Substitutions in a minibinder designed against ribosomal silencing factor RsfS

The target was bacterial ribosomal silencing factor RsfS.

Target sequence: MSLSAEEKAHLSTEAALDKKASHVVLLDVRRTSSFTDYFLICSGSSDRQVQTIADAIDESLGKRGIAALGVEGYQEARWVLMDYGDLVIHIFQEETRRYYDLERLWGSAAQLPTPQGSPVQP

Starting binder sequence: LLERLKAINVEDLSPEEQRDFIELVIDVLEETRENQDREGIRVVHDRLLEFLEAQGNEEQAEQLRKFEVFIDSGDYRMAWHPVASVADVVLNQL

Folding the sequences together gives this model.
Amino acid sequence: MSLSAEEKAHLSTEAALDKKASHVVLLDVRRTSSFTDYFLICSGSSDRQVQTIADAIDESLGKRGIAALGVEGYQEARWVLMDYGDLVIHIFQEETRRYYDLERLWGSAAQLPTPQGSPVQP
Amino acid sequence: LLERLKAINVEDLSPEEQRDFIELVIDVLEETRENQDREGIRVVHDRLLEFLEAQGNEEQAEQLRKFEVFIDSGDYRMAWHPVASVADVVLNQL
Repeated sequence: MSLSAEEKAHLSTEAALDKKASHVVLLDVRRTSSFTDYFLICSGSSDRQVQTIADAIDESLGKRGIAALGVEGYQEARWVLMDYGDLVIHIFQEETRRYYDLERLWGSAAQLPTPQGSPVQP
Repeated sequence: LLERLKAINVEDLSPEEQRDFIELVIDVLEETRENQDREGIRVVHDRLLEFLEAQGNEEQAEQLRKFEVFIDSGDYRMAWHPVASVADVVLNQL
């Protein structure tokens, strides 16, 4: 039971928000990336919240038969990367998010609506 | 593809050659993703960094250097995805 990349992105966004992720940004990179269709970027306030957000996403997509191709960074939980192929999810603590500044790399991507509605800064 | 990437001289490239180089980087990245080739991603990272330094693109070079730690530690996806993003950005700049 495969979902589209957009459906996976929305389910993942909902799961992150349910666990109170902050600064949630969903990017449509189909026109600017050769490698994936969507990025989801969000923040948790602690190691545990970052892990809880990752767990919620894994559970939500897992209920639909979708497993990540890989998950890295879960144990330290300063930056968790969940790779679904056509969707890539980054869950940060804010200090780490600011240091790597991945959003600068994707500054021209189309931001999709989220309850927070914030555009990706260039 | 990887051997071709290793052999290119990144100094004094014309704009067309710069674009050709980045397109080759992207092709190699697709191959390394499929095979999860850690040594391949190291070559891509190092060659892209050399290109950026030769072009004077210090903003993107600084971004790329931040990810060297993941190449060394074997955190493949933590290395691969940011390198791929830098390559996308650079291609879009050209």

All structures and effects described here were predicted by computation, and none was measured experimentally.

The first design carried D88L+N92H. Binder D88 had hydrogen-bonded to target S33 and S34 and lain against F35, while binder N92 had bonded to the target T32 backbone. The predicted affinity roughly equaled that of the starting binder, which remained the working design. The leucine kept the packing without the hydrogen bonds, and the histidine kept the bond to T32, suggesting that the bonds from position 88 were dispensable.

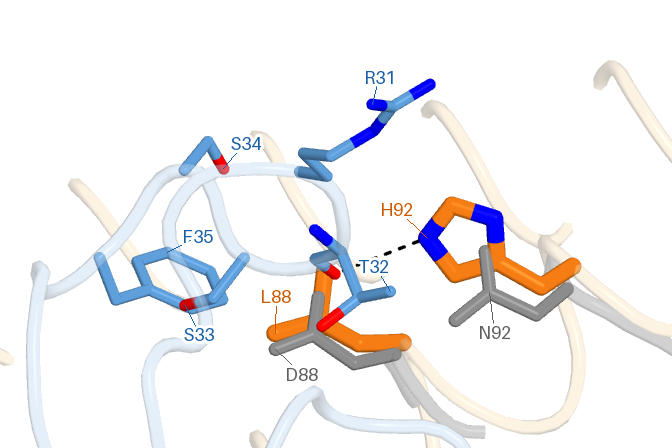
D88L+N92H near target T32, S33, S34 and F35, with old side chains gray, new ones orange and target residues blue. Only one of the repeated predictions is pictured each time, with dashes for its possible hydrogen bonds; the discussion ignores those that don't recur across predictions.

E30K+R33Q+H81M+D88R replaced binder residues that had touched target F35 (E30, R33, D88), D83 (R33, H81) and S33 (D88). The resulting complex was predicted to be looser than with the working design. Position 33 lost its salt bridge to target D83 and its bonds to the target backbone, and positions 81 and 88 lost their hydrogen bonds. These combined polar losses were a plausible cause, although no single substitution could be blamed.

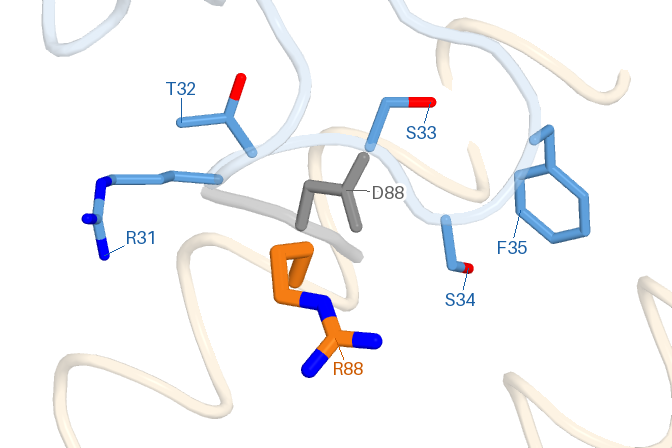
D88R beside target T32, S33, S34 and F35.

In I26T+V69L, the original isoleucine had rested on target F35 and the valine had only grazed target Y100. When the pair was introduced, the modelled complex was about as tight as before. Both replacements made much the same contacts, so position 26 apparently did not need a large hydrophobic side chain.

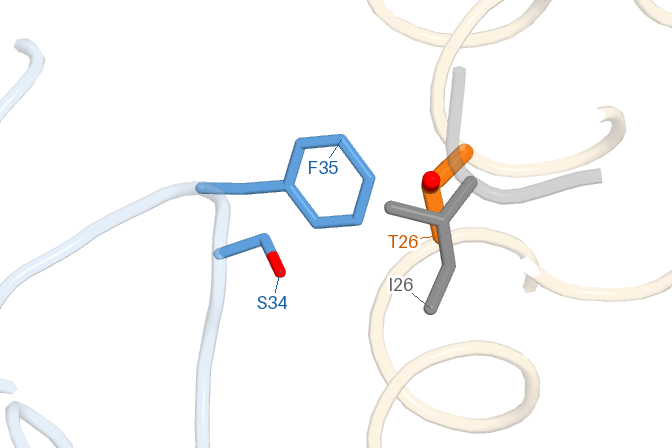
I26T beside target S34 and F35.

R77Q altered a binder arginine that had formed a salt bridge with target D83, bonded to the backbone of target L69 and contacted G70 and E72. Carrying it, the binder formed a predicted interaction that matched that of the working design. Glutamine retained only the E72 contacts, while binder Y76 gained a backbone hydrogen bond to that residue. The salt bridge seemed to be either unimportant or compensated.

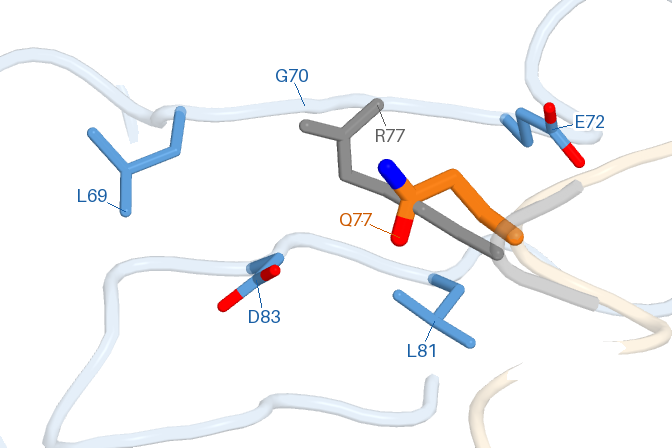
R77Q with target L69, G70, E72 and D83.

I26T+D75E changed the isoleucine on target F35 together with a binder loop aspartate that lay near the like-charged target E72. The computed affinity was level with that of the working design. Threonine again touched F35, and the glutamate scarcely reached E72. Retaining a negative charge there presumably offered nothing attractive to the target.

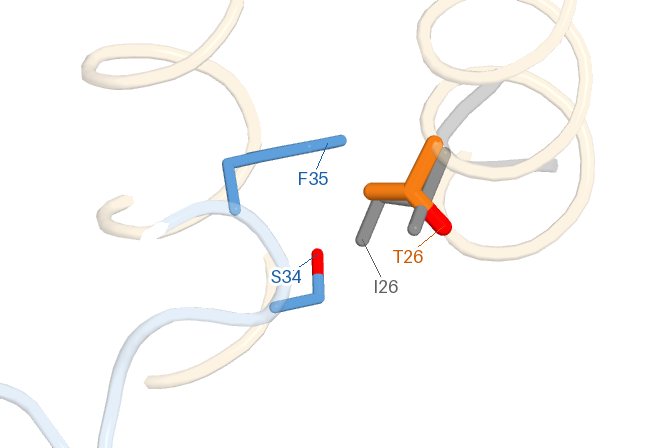
I26T next to target S34 and F35.

The next design was I26L+E30P+Q60L+R77S. Binder I26 and E30 had flanked target F35, Q60 had brushed target L105, and R77 had paired with target D83. The complex was expected to be about as tight as with the working design. Leucine 26 and proline 30 still met F35, and the serine hydrogen-bonded to target E72. Binder R33 lost its bond to the F35 backbone, but the preserved packing may have been sufficient.

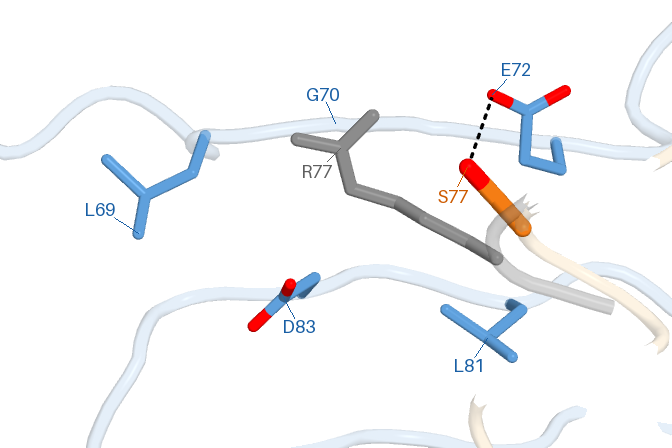
R77S with target L69, G70, E72 and D83.

A84I enlarged a binder alanine that sat against target F35. With this substitution, the complex was essentially no different in predicted strength. Isoleucine contacted F35, but binder I26, L29 and E30 no longer did, so the added bulk appeared to exchange one set of contacts for another.

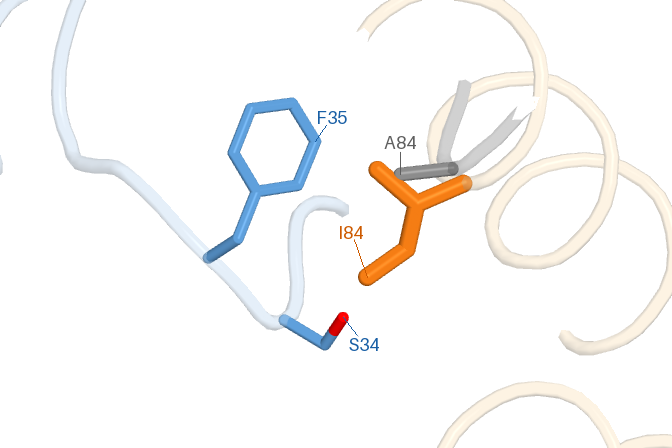
A84I beside target S34 and F35.

E30Y+R77M+D88N+N92Q replaced residues whose partners had included target F35, D83, S33 and T32, respectively. The binder carrying them formed a modelled interaction comparable to that of the working design. Tyrosine and asparagine added hydrogen bonds to target S34, and methionine lay across target G70, E72, L81 and D83. These gains may have been balanced by the loss of the arginine's salt bridge and of the bond to T32.

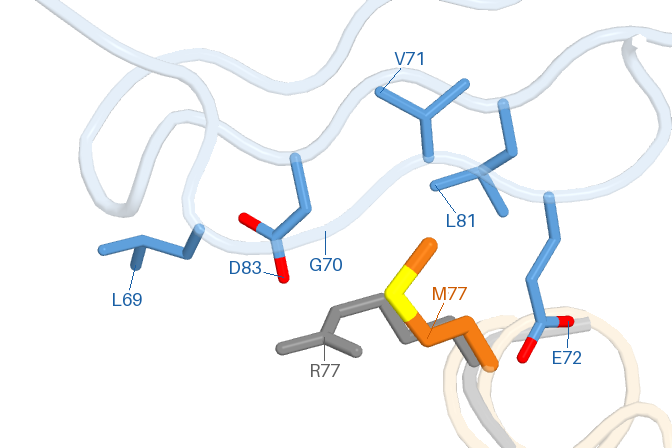
R77M with target G70, E72, L81 and D83.

R77N+A84E changed the arginine paired with target D83 and the alanine against target F35. The predicted affinity trailed that of the working design. Asparagine contacted only target E72, the glutamate lay on F35, and binder L29 and R33 lost contacts with F35. Because other replacements of R77 had been tolerated, a charge placed against the aromatic ring was the likelier cause, though it was not tested alone.

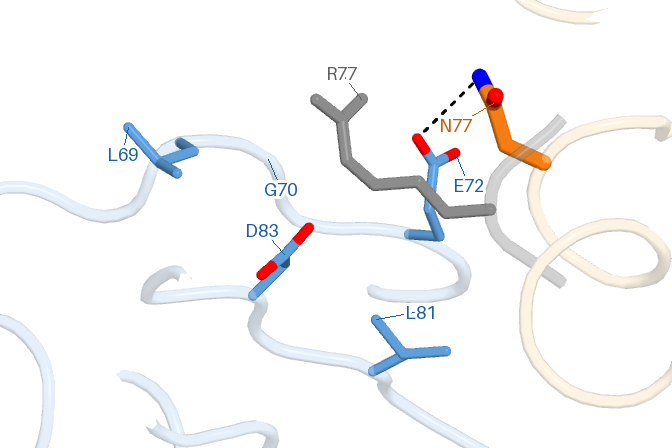
R77N with target L69, G70, E72 and D83.

Before Y76M+H81F, the tyrosine had made only marginal contact with target E72, and the histidine had touched target L81 and V88 and hydrogen-bonded to D83. The new complex was predicted to be neither clearly tighter nor looser. Phenylalanine covered all three of the histidine's partners without the hydrogen bond, and the methionine backbone bonded to E72. An aromatic ring seemed adequate at binder position 81.

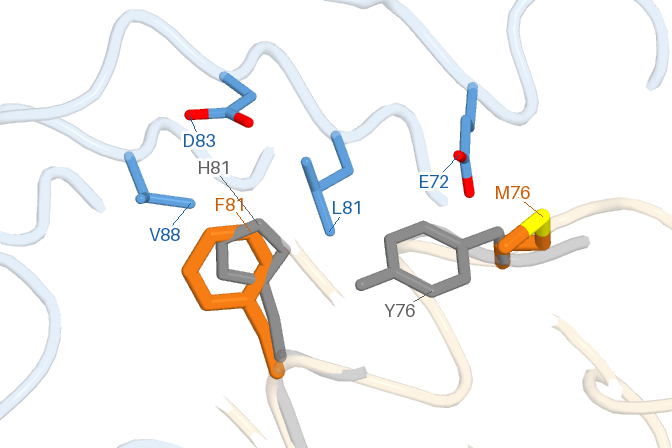
Y76M+H81F with target E72, L81, D83 and V88.

L29Y+R77M replaced a leucine on target F35 and the arginine that bridged to target D83. When both were introduced, the modelled complex was weaker. Methionine stayed against target G70, E72 and D83, and tyrosine contacted F35, but binder I26 and E30 left that ring. Since R77M had been tolerated in another combination, crowding by the tyrosine was a possible explanation.

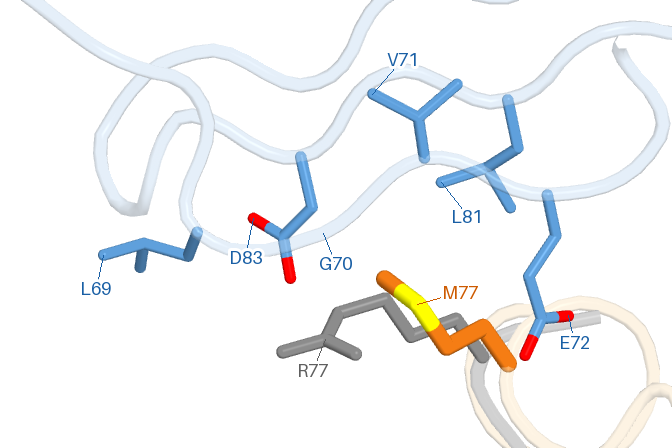
R77M near target G70, E72, L81 and D83.

L29M changed only the binder leucine on target F35. Carrying it, the binder was expected to interact about as strongly as the working design. Methionine preserved the contact without disturbing its neighbors, probably because a flexible hydrophobic chain could occupy the same space.

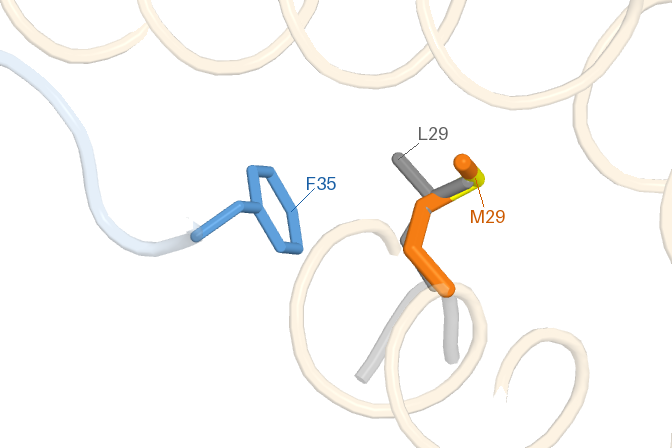
L29M beside target F35.

L29Y+R77Q again altered the leucine touching target F35 and the arginine touching target D83. The predicted affinity fell far below that of the working design. Glutamine held only target E72, and although tyrosine met F35, binder I26, E30 and R33 lost contacts there. R77Q alone had been neutral, which implicated L29Y, by itself or in combination. The bulky ring may have fitted poorly, but similar contacts had been lost harmlessly in other designs, so they did not explain the size of the drop.

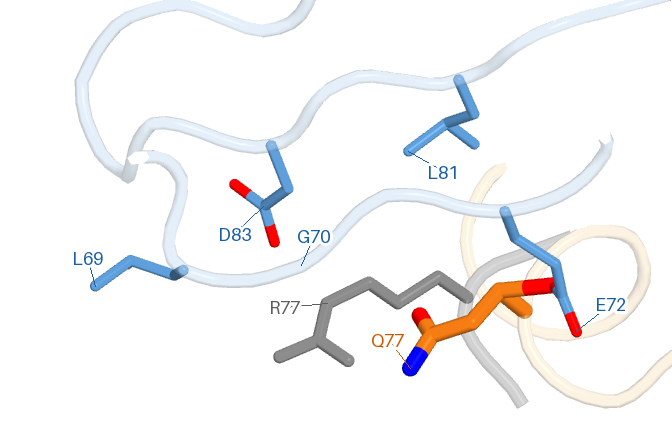
R77Q near target L69, G70, E72 and D83.

Q63I replaced a binder glutamine that had leaned on target L105. The complex was predicted to be tighter than with the working design. Isoleucine contacted both R104 and L105 of the target helix, and binder R77 gained a salt bridge with target E72. A nonpolar side chain probably suited the leucine and the aliphatic part of R104 better than an amide did. This became the working design.

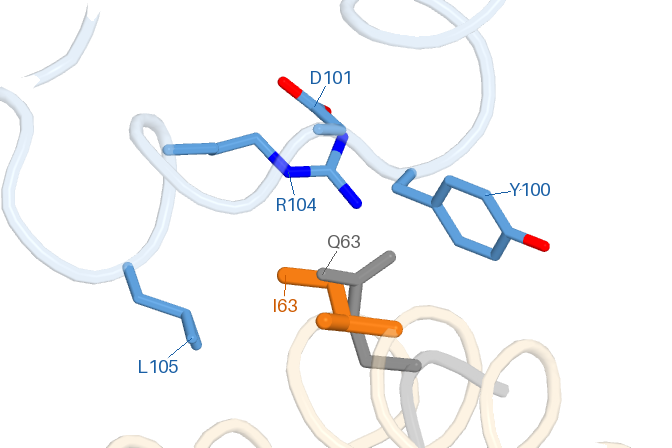
Q63I with target Y100, R104 and L105.

Y76F+M78K was made on that background. Both original residues had bonded to target E72 through their backbones, and the methionine had also lain against target E72, W79 and L81. When the pair was introduced, the modelled complex was tighter. The backbone bonds persisted, and lysine added a hydrogen bond to the W79 backbone, although the bridge from binder R77 to E72 and the bond from binder H81 to target D83 were lost. The new bond and a positive charge near E72 may have helped, but the substitutions were not separated. Both were carried forward.

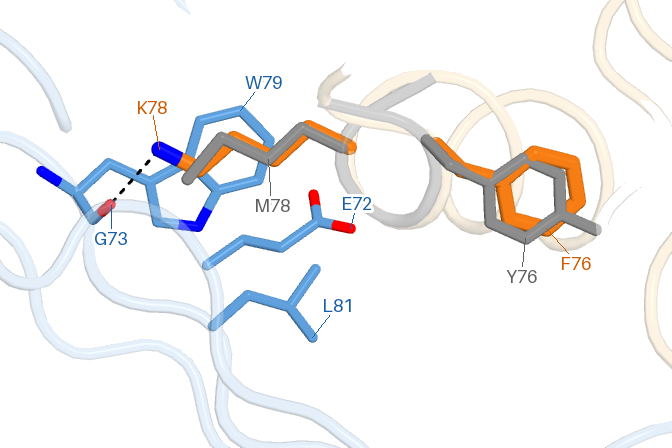
Y76F+M78K with target E72, G73, W79 and L81.

D12G altered a binder loop residue with no persistent target contact. The binder carrying it formed a computed interaction that matched that of the working design. Glycine likewise made no lasting contact, consistent with a position outside the interface, and it was not retained.

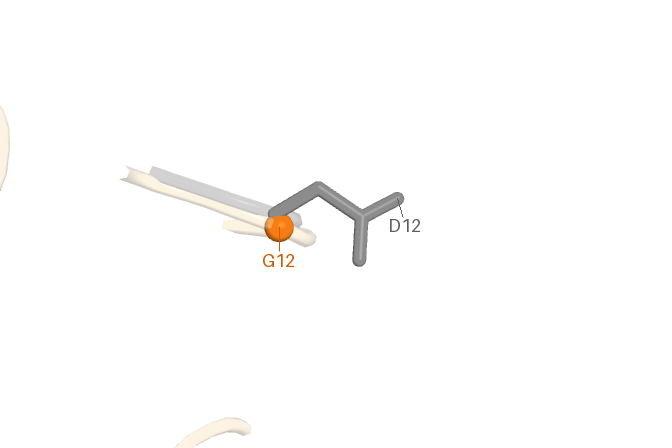
D12G, with no target residue near enough to be drawn.

In F70L+D75F+H81Y+P82M, binder F70 had touched target W79 and Y100, D75 had lain near target E72, H81 had touched target L81 and V88, and P82 had met target L102. The predicted affinity exceeded that of the working design. Leucine kept both aromatic partners, phenylalanine settled on target E72 and G73, tyrosine hydrogen-bonded to target D83, and methionine reached W79 as well as L102. Relief of charge repulsion, the restored bond and wider hydrophobic contact could each have contributed. All four substitutions were kept.

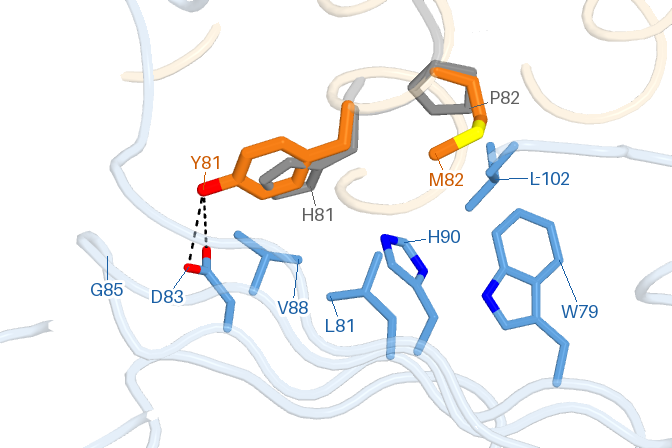
H81Y+P82M with target W79, L81, D83, V88 and L102.

L70M replaced the newly introduced binder leucine against target W79 and Y100. The complex was predicted to be looser than with the working design, and the leucine was retained. Methionine touched the same rings, but binder F67 lost contact with target L105, as did binder R77 with target L81. The longer chain may have shifted how the binder helices sat on the target.

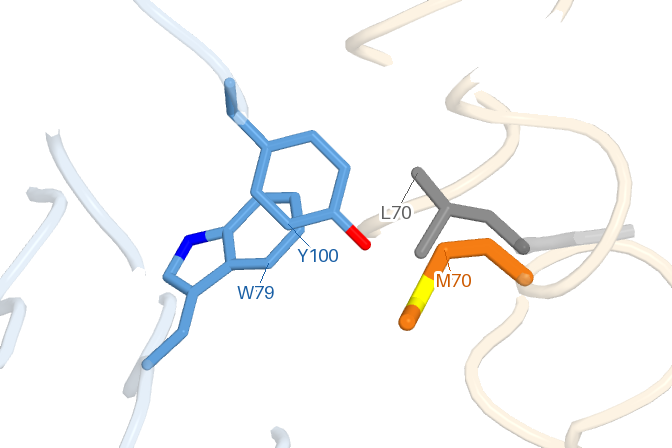
L70M beside target W79 and Y100.

The best design overall carried Q63I+F70L+D75F+Y76F+M78K+H81Y+P82M. It was predicted to bind far more strongly than the starting binder, and its interface was modelled with confidence.

Final binder sequence: LLERLKAINVEDLSPEEQRDFIELVIDVLEETRENQDREGIRVVHDRLLEFLEAQGNEEQAEILRKFEVLIDSGFFRKAWYMVASVADVVLNQL

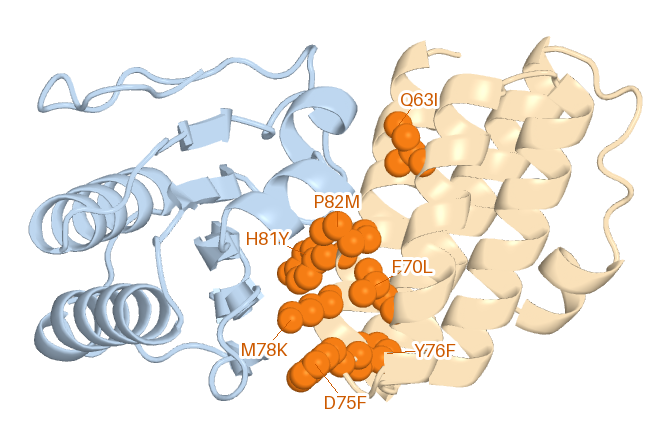
The whole final complex, with the target pale blue, the binder pale orange and side chains that differ from the start as orange spheres.

Taken together, the predictions favored hydrophobic coverage of target W79, Y100, L102 and L105. Isoleucine at binder position 63 was the only gain traced to a single substitution. Binder F67, M82, V86 and V89 also covered this surface, and leucine was preferred to methionine at position 70. Opposite the target strands bearing E72 and D83, the favored combination was phenylalanine at binder positions 75 and 76, lysine at 78 and tyrosine at 81, each supported only as part of a group. Binder R77 was replaceable despite its many contacts.

Around target F35, the predictions favored preserving the existing fit, with leucine or methionine at binder position 29 and a nonpolar residue at 84, while positions 26, 30, 88 and 92 accepted several alternatives. They argued against tyrosine at 29 and, less certainly, against a negative charge at 84 or removing the polar contacts of binder positions 33, 81 and 88 together.